# Reworking a nanobody against a KTSC domain-containing protein

## The target and its site

The target is a KTSC domain-containing protein from Rhizobiaceae, and the chain shown may be only one domain of it. The binder is a nanobody, a single antibody domain that meets its target mainly through three loops, CDR1 to CDR3. Structures and outcomes alike were computed: every change in binding described here is a prediction, not a measurement. Residues are numbered sequentially along each chain, not by an antibody scheme.

Target sequence: MSTLDDGRVDGKYPLTYRNFGAIFIALRGVSMRLRIAFVFAVLAVSPVSAEELCPKYGKCVPADQFACQEVDRSSVVTRVCYNEAKAYMIIRLKKTDYHYCDVDPATVSDLLTSQSIGRFYNKHIKGSATNGRFDCRTHPVPTF

Starting nanobody: EVQLVESGGGLVQAGGSLRLSCVASGITLRKNLVAWYRQPPGNERDWVATIITSMTLYADSVKGRFTVSRDNAKNTLYLQMNSLEPEDTATYYCWDVNKDIWGQGTLVTVSS

Predicted structure:
Amino acid sequence: MSTLDDGRVDGKYPLTYRNFGAIFIALRGVSMRLRIAFVFAVLAVSPVSAEELCPKYGKCVPADQFACQEVDRSSVVTRVCYNEAKAYMIIRLKKTDYHYCDVDPATVSDLLTSQSIGRFYNKHIKGSATNGRFDCRTHPVPTF
Amino acid sequence: EVQLVESGGGLVQAGGSLRLSCVASGITLRKNLVAWYRQPPGNERDWVATIITSMTLYADSVKGRFTVSRDNAKNTLYLQMNSLEPEDTATYYCWDVNKDIWGQGTLVTVSS
Repeated sequence: MSTLDDGRVDGKYPLTYRNFGAIFIALRGVSMRLRIAFVFAVLAVSPVSAEELCPKYGKCVPADQFACQEVDRSSVVTRVCYNEAKAYMIIRLKKTDYHYCDVDPATVSDLLTSQSIGRFYNKHIKGSATNGRFDCRTHPVPTF
Repeated sequence: EVQLVESGGGLVQAGGSLRLSCVASGITLRKNLVAWYRQPPGNERDWVATIITSMTLYADSVKGRFTVSRDNAKNTLYLQMNSLEPEDTATYYCWDVNKDIWGQGTLVTVSS
């Protein structure tokens, strides 16, 4: 049933946690007042690190305007971000964000709930497979 | 053991309302991708809603009439169904997509 606490299985998160872990390790050698301040300052800064989404062929956009879902059951699709009001989707393929326009909510749900997210992307989202149905070159690109 | 249990189904007249519950045990719903599906009698399962972080996506046929909410303290997801129509008659299922676990379903019958 469960992937058995399989957070360990997907390497998609270790680099992020190691970065934060390194910050916490550096705090162990300082005074209690400074450790508390660092922890508080790190928490206060965390929203800044997720501030923008920068698709390869588009402008950077504010991340807080999107609902983002991390994807850990696909080796290719690693994150899906969606702004429903603007029908605008940004998909991270491995390390690179790509944008898609005029995307309906049913398509986003089908992607995220499909048995194979990678195959769904390749078959139903990717421009060459869909005759450019969601290509932002033929749709108005939202502004934020 | 990991379980999802739906409840709140029943018989209601057209125009009426029902609230369904999906109670999870053995997992925390807050961090998982969760969806509502329904299966009309003799038909395949249809998508109703998908819950993404703090946003919910709805099928066009239910948008404006159905609303998802959650109570994290009770590890429970709710589906508020208003302005029910006979076409809403179905067994309603919640699905934890990350764990690939379905509830047993709760039957909603909407009469004319």

The site combines strand residues (Ala67, Gln69 and Tyr82) with helical ones (Glu84, Pro105, Ala106, Val108, Ser109, Leu112 and Thr113). It is largely nonpolar, with a few polar groups and one acidic side chain, Glu84.

In the starting model, the binder's CDR2 lay across the middle of this surface, while Trp95 and Val97 of CDR3 met Thr113. Two framework residues also took part: Trp47 packed against Pro105, Ala106 and Ser109 and hydrogen-bonded to Ser109, and Lys63 formed a salt bridge with Glu84. This was the first working design, and each design below is compared with the working design of its moment.

## W95Y and V97L

Both mutations fell in CDR3, where Trp95 and Val97 each packed against the target's Thr113. Together they were predicted to destabilize the complex strongly, so the working design stayed as it was. The predicted pose was too uncertain to read new contacts from. One ring became smaller and one aliphatic side chain larger, which may have upset the fit around Thr113, but the pair cannot show which change mattered.

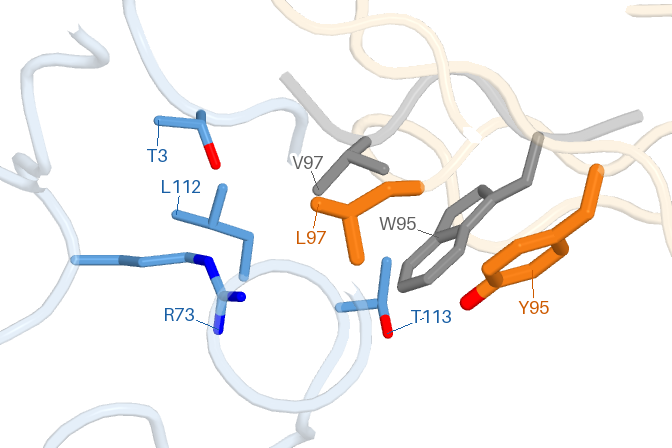
Close-up of W95Y and V97L near the target's Leu112 and Thr113, with old side chains in gray, new ones in orange and target residues in blue. In every panel, a dashed line is a polar contact in that particular model; only those that persist from model to model count as bonds in the text.

## M55W

Met55, in CDR2, packed against the target's Ala67 and Glu84. The predicted effect of tryptophan here was negative, and the mutation was not kept. Trp55 still met Ala67 and Glu84, but the binder's pose shifted. The likely reason is bulk: the much larger side chain seems to have been accommodated only by moving the binder.

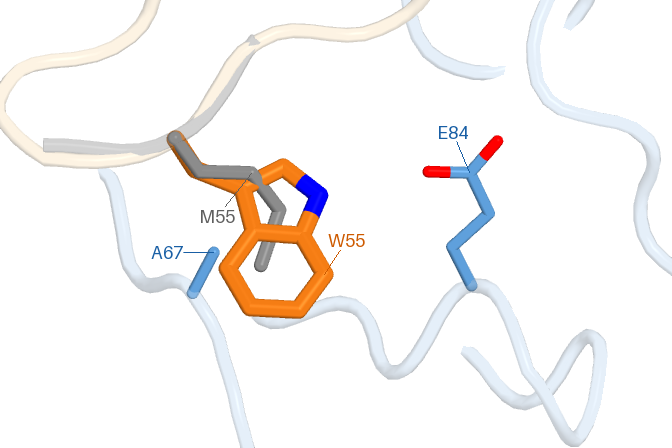
Close-up of M55W beside the target's Ala67 and Glu84.

## I52D and T53S

Ile52 of CDR2 packed against the target's Ala67 and Leu112. Its neighbor Thr53 came only lightly near Ala67, Cys68 and Gln69. With both mutations in place, the modelled interface deteriorated greatly, and the working design was unchanged.

Asp52 now lay against Gln69, Ser53 had no lasting contact, and the pose shifted. Some contacts were gained: the Ser54 side chain hydrogen-bonded to the backbone of Cys68, Met55 reached Leu112 and Leu57 reached Ser109. They evidently did not compensate. A negative charge near nonpolar Ala67 and Leu112 is a probable cause, though T53S may have contributed.

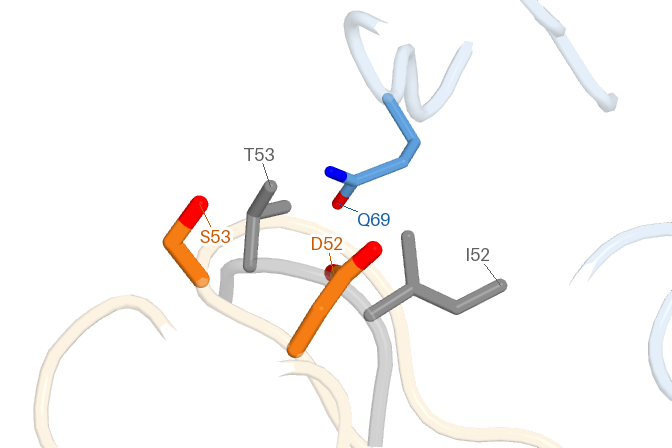
Close-up of I52D and T53S near the target's Gln69.

## I52E and V97N

This design changed Ile52, still packed on Ala67 and Leu112, together with Val97, which lay against Thr113. The predicted effect was strongly negative, and neither mutation was carried forward. No dependable pose emerged, so the new contacts are unknown. Glutamate, like aspartate, would bring a charge to a nonpolar spot, but V97N could also account for some or all of the loss.

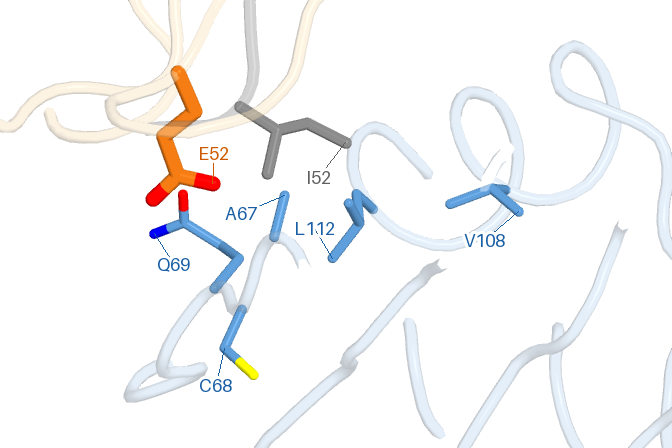
Close-up of I52E, with the target's Ala67, Gln69 and Leu112 among the residues drawn.

## T50I and V97T

Thr50, at the start of CDR2, hydrogen-bonded to the target's Ser109, and Val97 packed on Thr113. The double mutant was predicted to destabilize the complex by a wide margin, and the working design stood. Its pose was not reliable enough to interpret. Isoleucine has no side-chain group able to replace the hydrogen bond to Ser109, which is a plausible part of the loss; the share due to V97T cannot be separated.

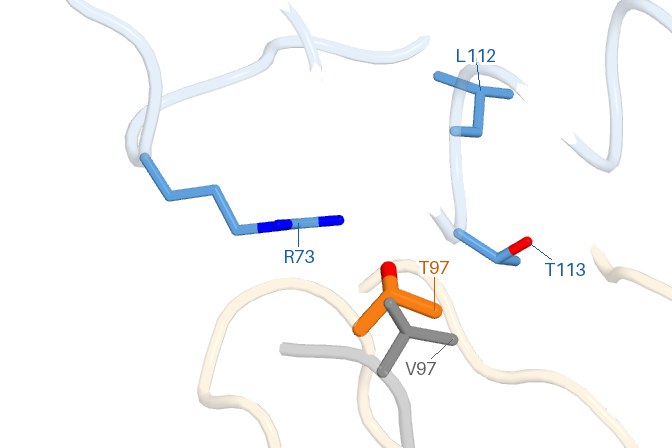
Close-up of V97T near the target's Arg73, Leu112 and Thr113.

## V97W

Here Val97 changed alone, from a small aliphatic side chain on Thr113 to a large aromatic one. The modelled interface deteriorated sharply, and valine was retained. Trp97 actually touched more of the target, packing on Arg73 and Thr113 and hydrogen-bonding to the Thr113 backbone. Yet the pose shifted, and Ile52 exchanged Ala67 for Gln69. The side chain was probably too large for this position, so its own added contacts came at a cost elsewhere.

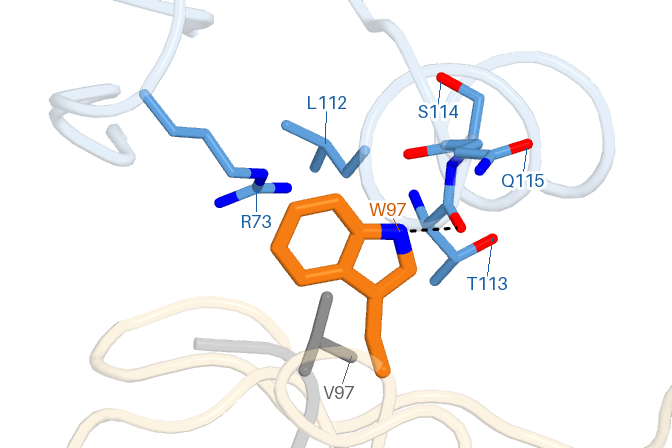
Close-up of V97W near the target's Arg73, Thr113 and Gln115.

## T53M

Thr53 made only light contact with the target's Ala67, Cys68 and Gln69. Replacing it with methionine had a strongly negative predicted effect, and threonine stayed. Met53 kept only a faint contact with Gln69. A longer, nonpolar side chain may suit this spot poorly, but such slight contacts do not explain so large a loss.

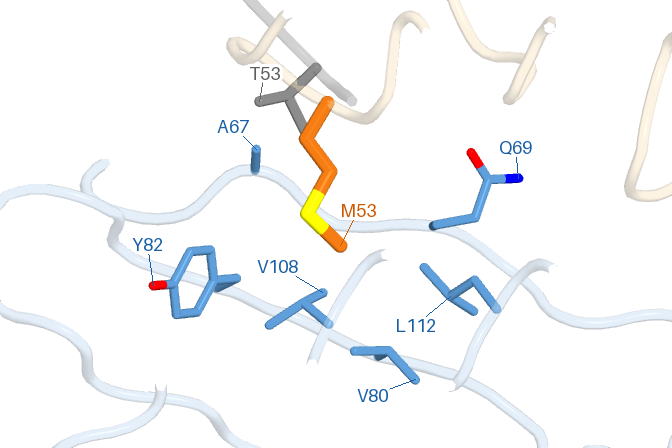
Close-up of T53M, with the target's Ala67, Gln69 and Leu112 among the residues drawn.

## M55L

Met55 was packed against Ala67 and Glu84 when leucine was tried in its place. The mutation was predicted to stabilize the complex, and it became part of the working design. Leu55 packed on the same two target residues, so the contacts do not explain the gain.

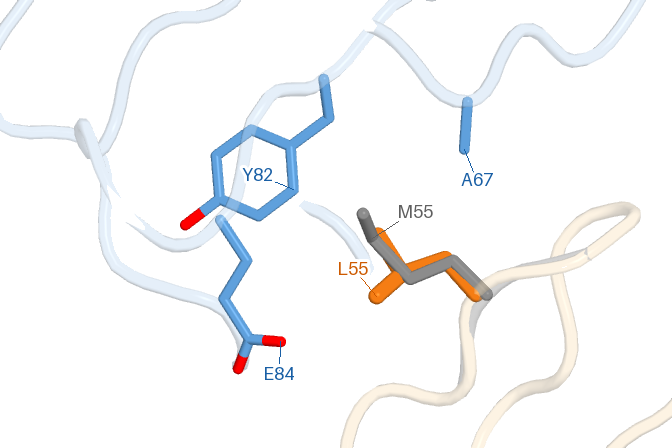
Close-up of M55L beside the target's Ala67, Tyr82 and Glu84.

## I52G and S54T

In the new working design, Ile52 packed on the target's Leu112, while Ser54 had no lasting contact. The modelled interface improved when both were changed, and both mutations were carried forward.

Gly52 barely reached Gln69. The Thr54 side chain hydrogen-bonded to the backbone of Cys68, and the backbone of Thr53 hydrogen-bonded to Gln69. Leu57 gained Ser109 but lost Glu84. The new polar contacts may have outweighed the lost isoleucine packing, although the two mutations were not tested separately.

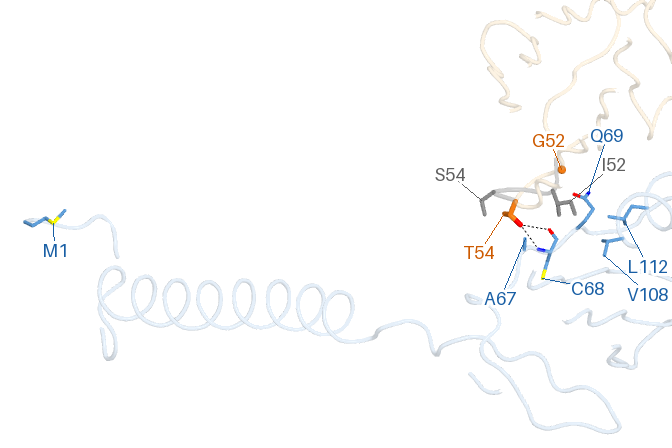
Close-up of I52G and S54T near the target's Cys68, Gln69 and Leu112.

## L55I

Leu55 now packed on the target's Ala67 and Tyr82. Isoleucine, an isomer of leucine, left the predicted binding essentially unchanged, and leucine was kept. Ile55 held Ala67 but met Leu112 instead of Tyr82. The similar size and nonpolar character of the two side chains fit a neutral result.

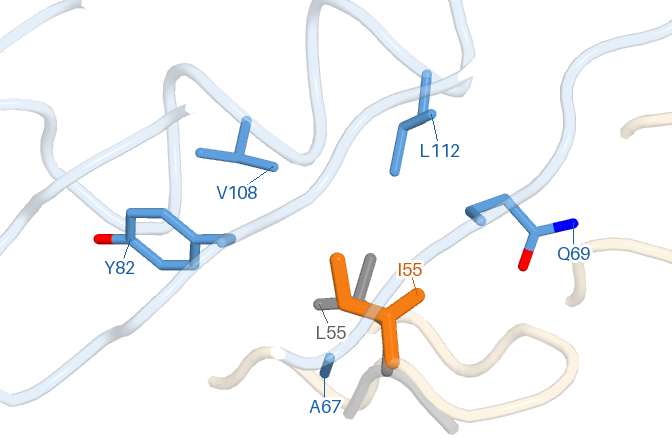
Close-up of L55I near the target's Ala67, Tyr82 and Leu112.

## L55F and W95L

This pair replaced Leu55, on Ala67 and Tyr82, and Trp95, on Thr113. It was predicted to destabilize the complex severely, and the working design did not change. No trustworthy pose was available. Phenylalanine is bulkier than leucine, while W95L removed an aromatic ring; either change, or both, could be responsible.

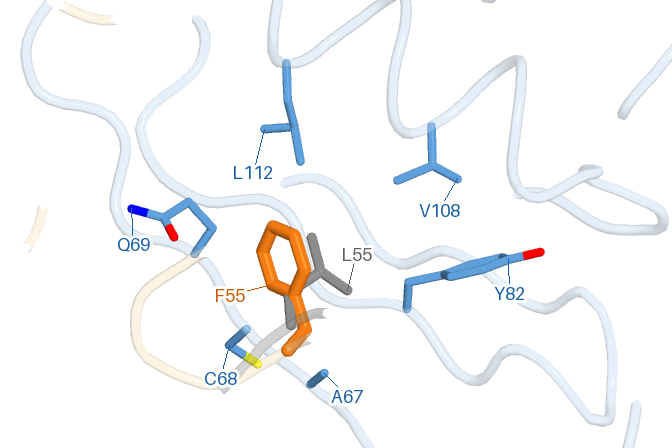
Close-up of L55F near the target's Ala67, Tyr82 and Leu112.

## L33I and T54G

Leu33, in CDR1, packed on the target's Gln69 and Leu112. The Thr54 side chain hydrogen-bonded to the Cys68 backbone. The predicted effect of changing both was positive, and the pair joined the working design.

Ile33 kept both of its predecessor's partners. Gly54 replaced the side-chain hydrogen bond with one between its own backbone and that of Cys68, and its backbone also hydrogen-bonded to Gln69. Leu55 gained contact with Gln69. The added backbone bonding may have helped, but the contribution of L33I remains unresolved.

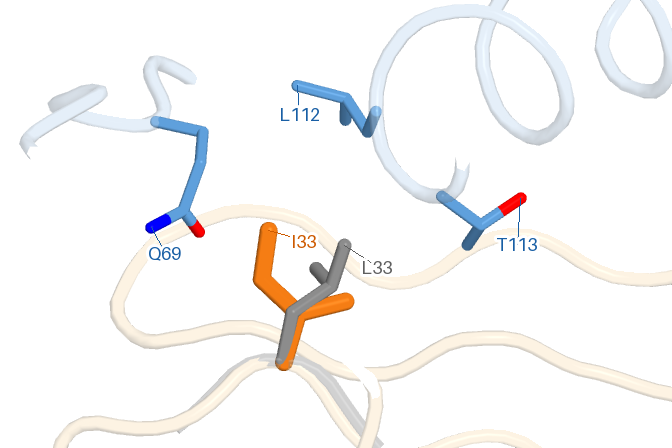
Close-up of L33I near the target's Gln69, Leu112 and Thr113.

## T53I and L57R

By this stage Thr53 hydrogen-bonded to Gln69 through both its backbone and its side chain. Leu57 packed on the target's Tyr82, Pro105, Val108 and Ser109. The double mutation had a strongly negative predicted effect and was set aside. The pose could not be read with confidence. T53I would remove the side-chain hydrogen bond, and L57R would put a positive charge in a mostly nonpolar area, so both are plausible contributors.

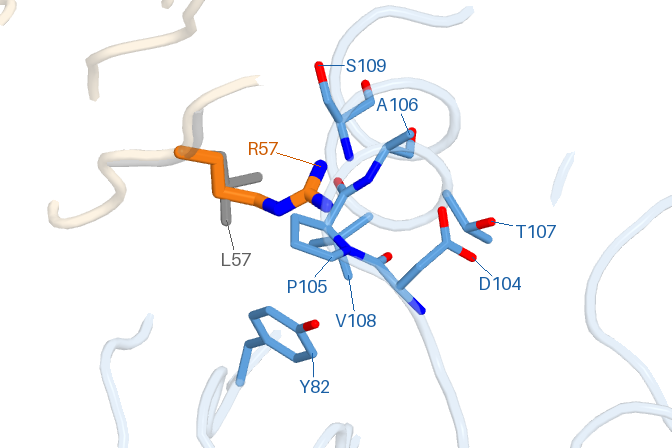
Close-up of L57R near the target's Tyr82, Pro105, Val108 and Ser109.

## L55T and D100T

Leu55 packed on the target's Ala67, Gln69 and Tyr82, whereas Asp100 in CDR3 only grazed Gln115. With both changed to threonine, the modelled interface deteriorated markedly, and neither mutation was adopted. The contacts could not be assigned reliably. Threonine is smaller and more polar than leucine, which probably weakened packing at position 55, but D100T cannot be excluded as a cause.

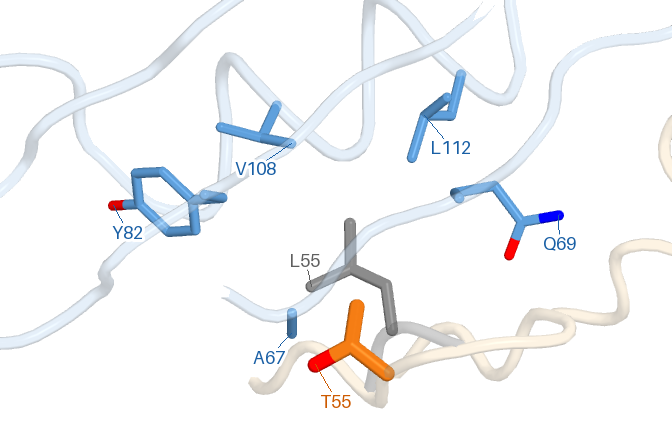
Close-up of L55T near the target's Ala67, Gln69 and Tyr82.

## K31F

Lys31, in CDR1, had no lasting contact with the target. Phenylalanine there made almost no difference to predicted binding, and lysine was retained. Phe31 made no steady contact either, in keeping with the neutral outcome.

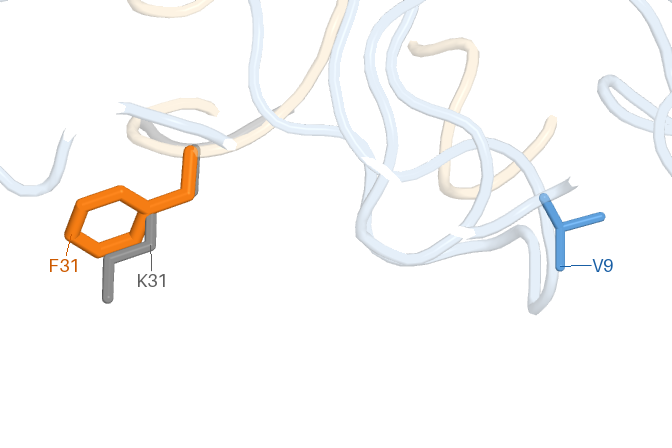
Close-up of K31F near the target's Val9.

## R30Q and V97N

Arg30 of CDR1 made no steady contact with the target, while Val97 still packed on Thr113. The two mutations together were predicted to destabilize the complex, and the working design was left alone. Gln30 remained without contact, and Asn97 only skimmed Arg73, Leu112 and Thr113. Exchanging a nonpolar side chain for a polar one probably weakened the packing, though R30Q may have played some part.

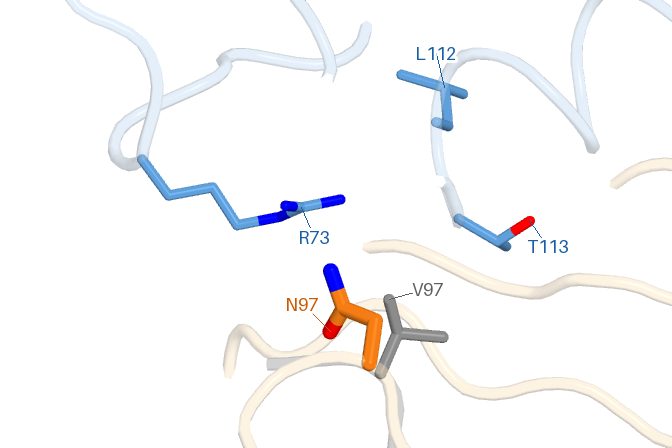
Close-up of V97N near the target's Arg73, Leu112 and Thr113.

## The final design

The best design overall was therefore the one reached with L33I and T54G. It differed from the starting nanobody by L33I, I52G, S54G and M55L, and was predicted to bind far more strongly. Its interface was modelled with confidence.

Final nanobody: EVQLVESGGGLVQAGGSLRLSCVASGITLRKNIVAWYRQPPGNERDWVATIGTGLTLYADSVKGRFTVSRDNAKNTLYLQMNSLEPEDTATYYCWDVNKDIWGQGTLVTVSS

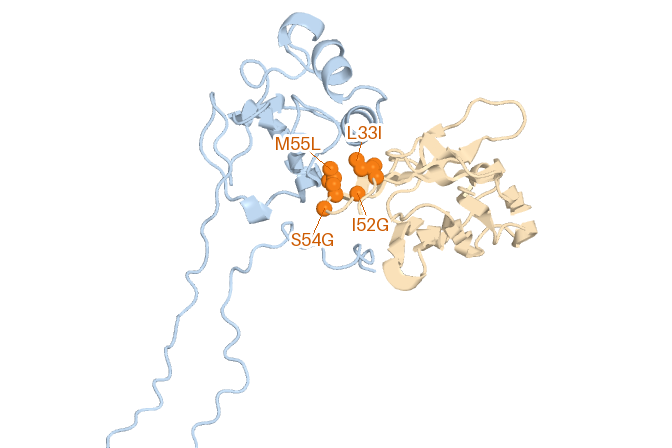
The whole final complex, with the target in pale blue, the binder in pale orange and the side chains that differ from the start as orange spheres.

## What this target wants from a binder

The predictions favor a compact CDR2 that combines nonpolar packing with hydrogen bonds to the target's Cys68 and Gln69. At position 55, a medium-sized aliphatic side chain looked best: leucine improved on methionine and isoleucine matched leucine, while tryptophan was unfavorable. Phenylalanine and threonine also fared badly, but only alongside other mutations.

Position 52 tolerated glycine in a favorable pair, whereas both acidic replacements appeared in strongly unfavorable ones. It is best kept small and uncharged. Glycine at 54 is favored for its backbone bonding, with the caution that it arrived with L33I. Threonine at 53 is worth keeping: methionine alone was strongly unfavorable, and serine and isoleucine appeared only in losing pairs.

For the helical side of the site, the predictions favor leucine at 57 and threonine at 50, though each was challenged only once, in a pair. In CDR3, valine at 97 outperformed tryptophan directly, and every pair that replaced it did worse. Tryptophan at 95 also seems worth preserving, on less certain evidence. Trp47 and Lys63 were never varied; their modelled contacts with Ser109 and Glu84 are reasons to retain them.

The main things to avoid are acidic groups at 52, oversized side chains at 55 or 97, and the loss of hydrogen bonding around Gln69. Position 31 appears to have little influence.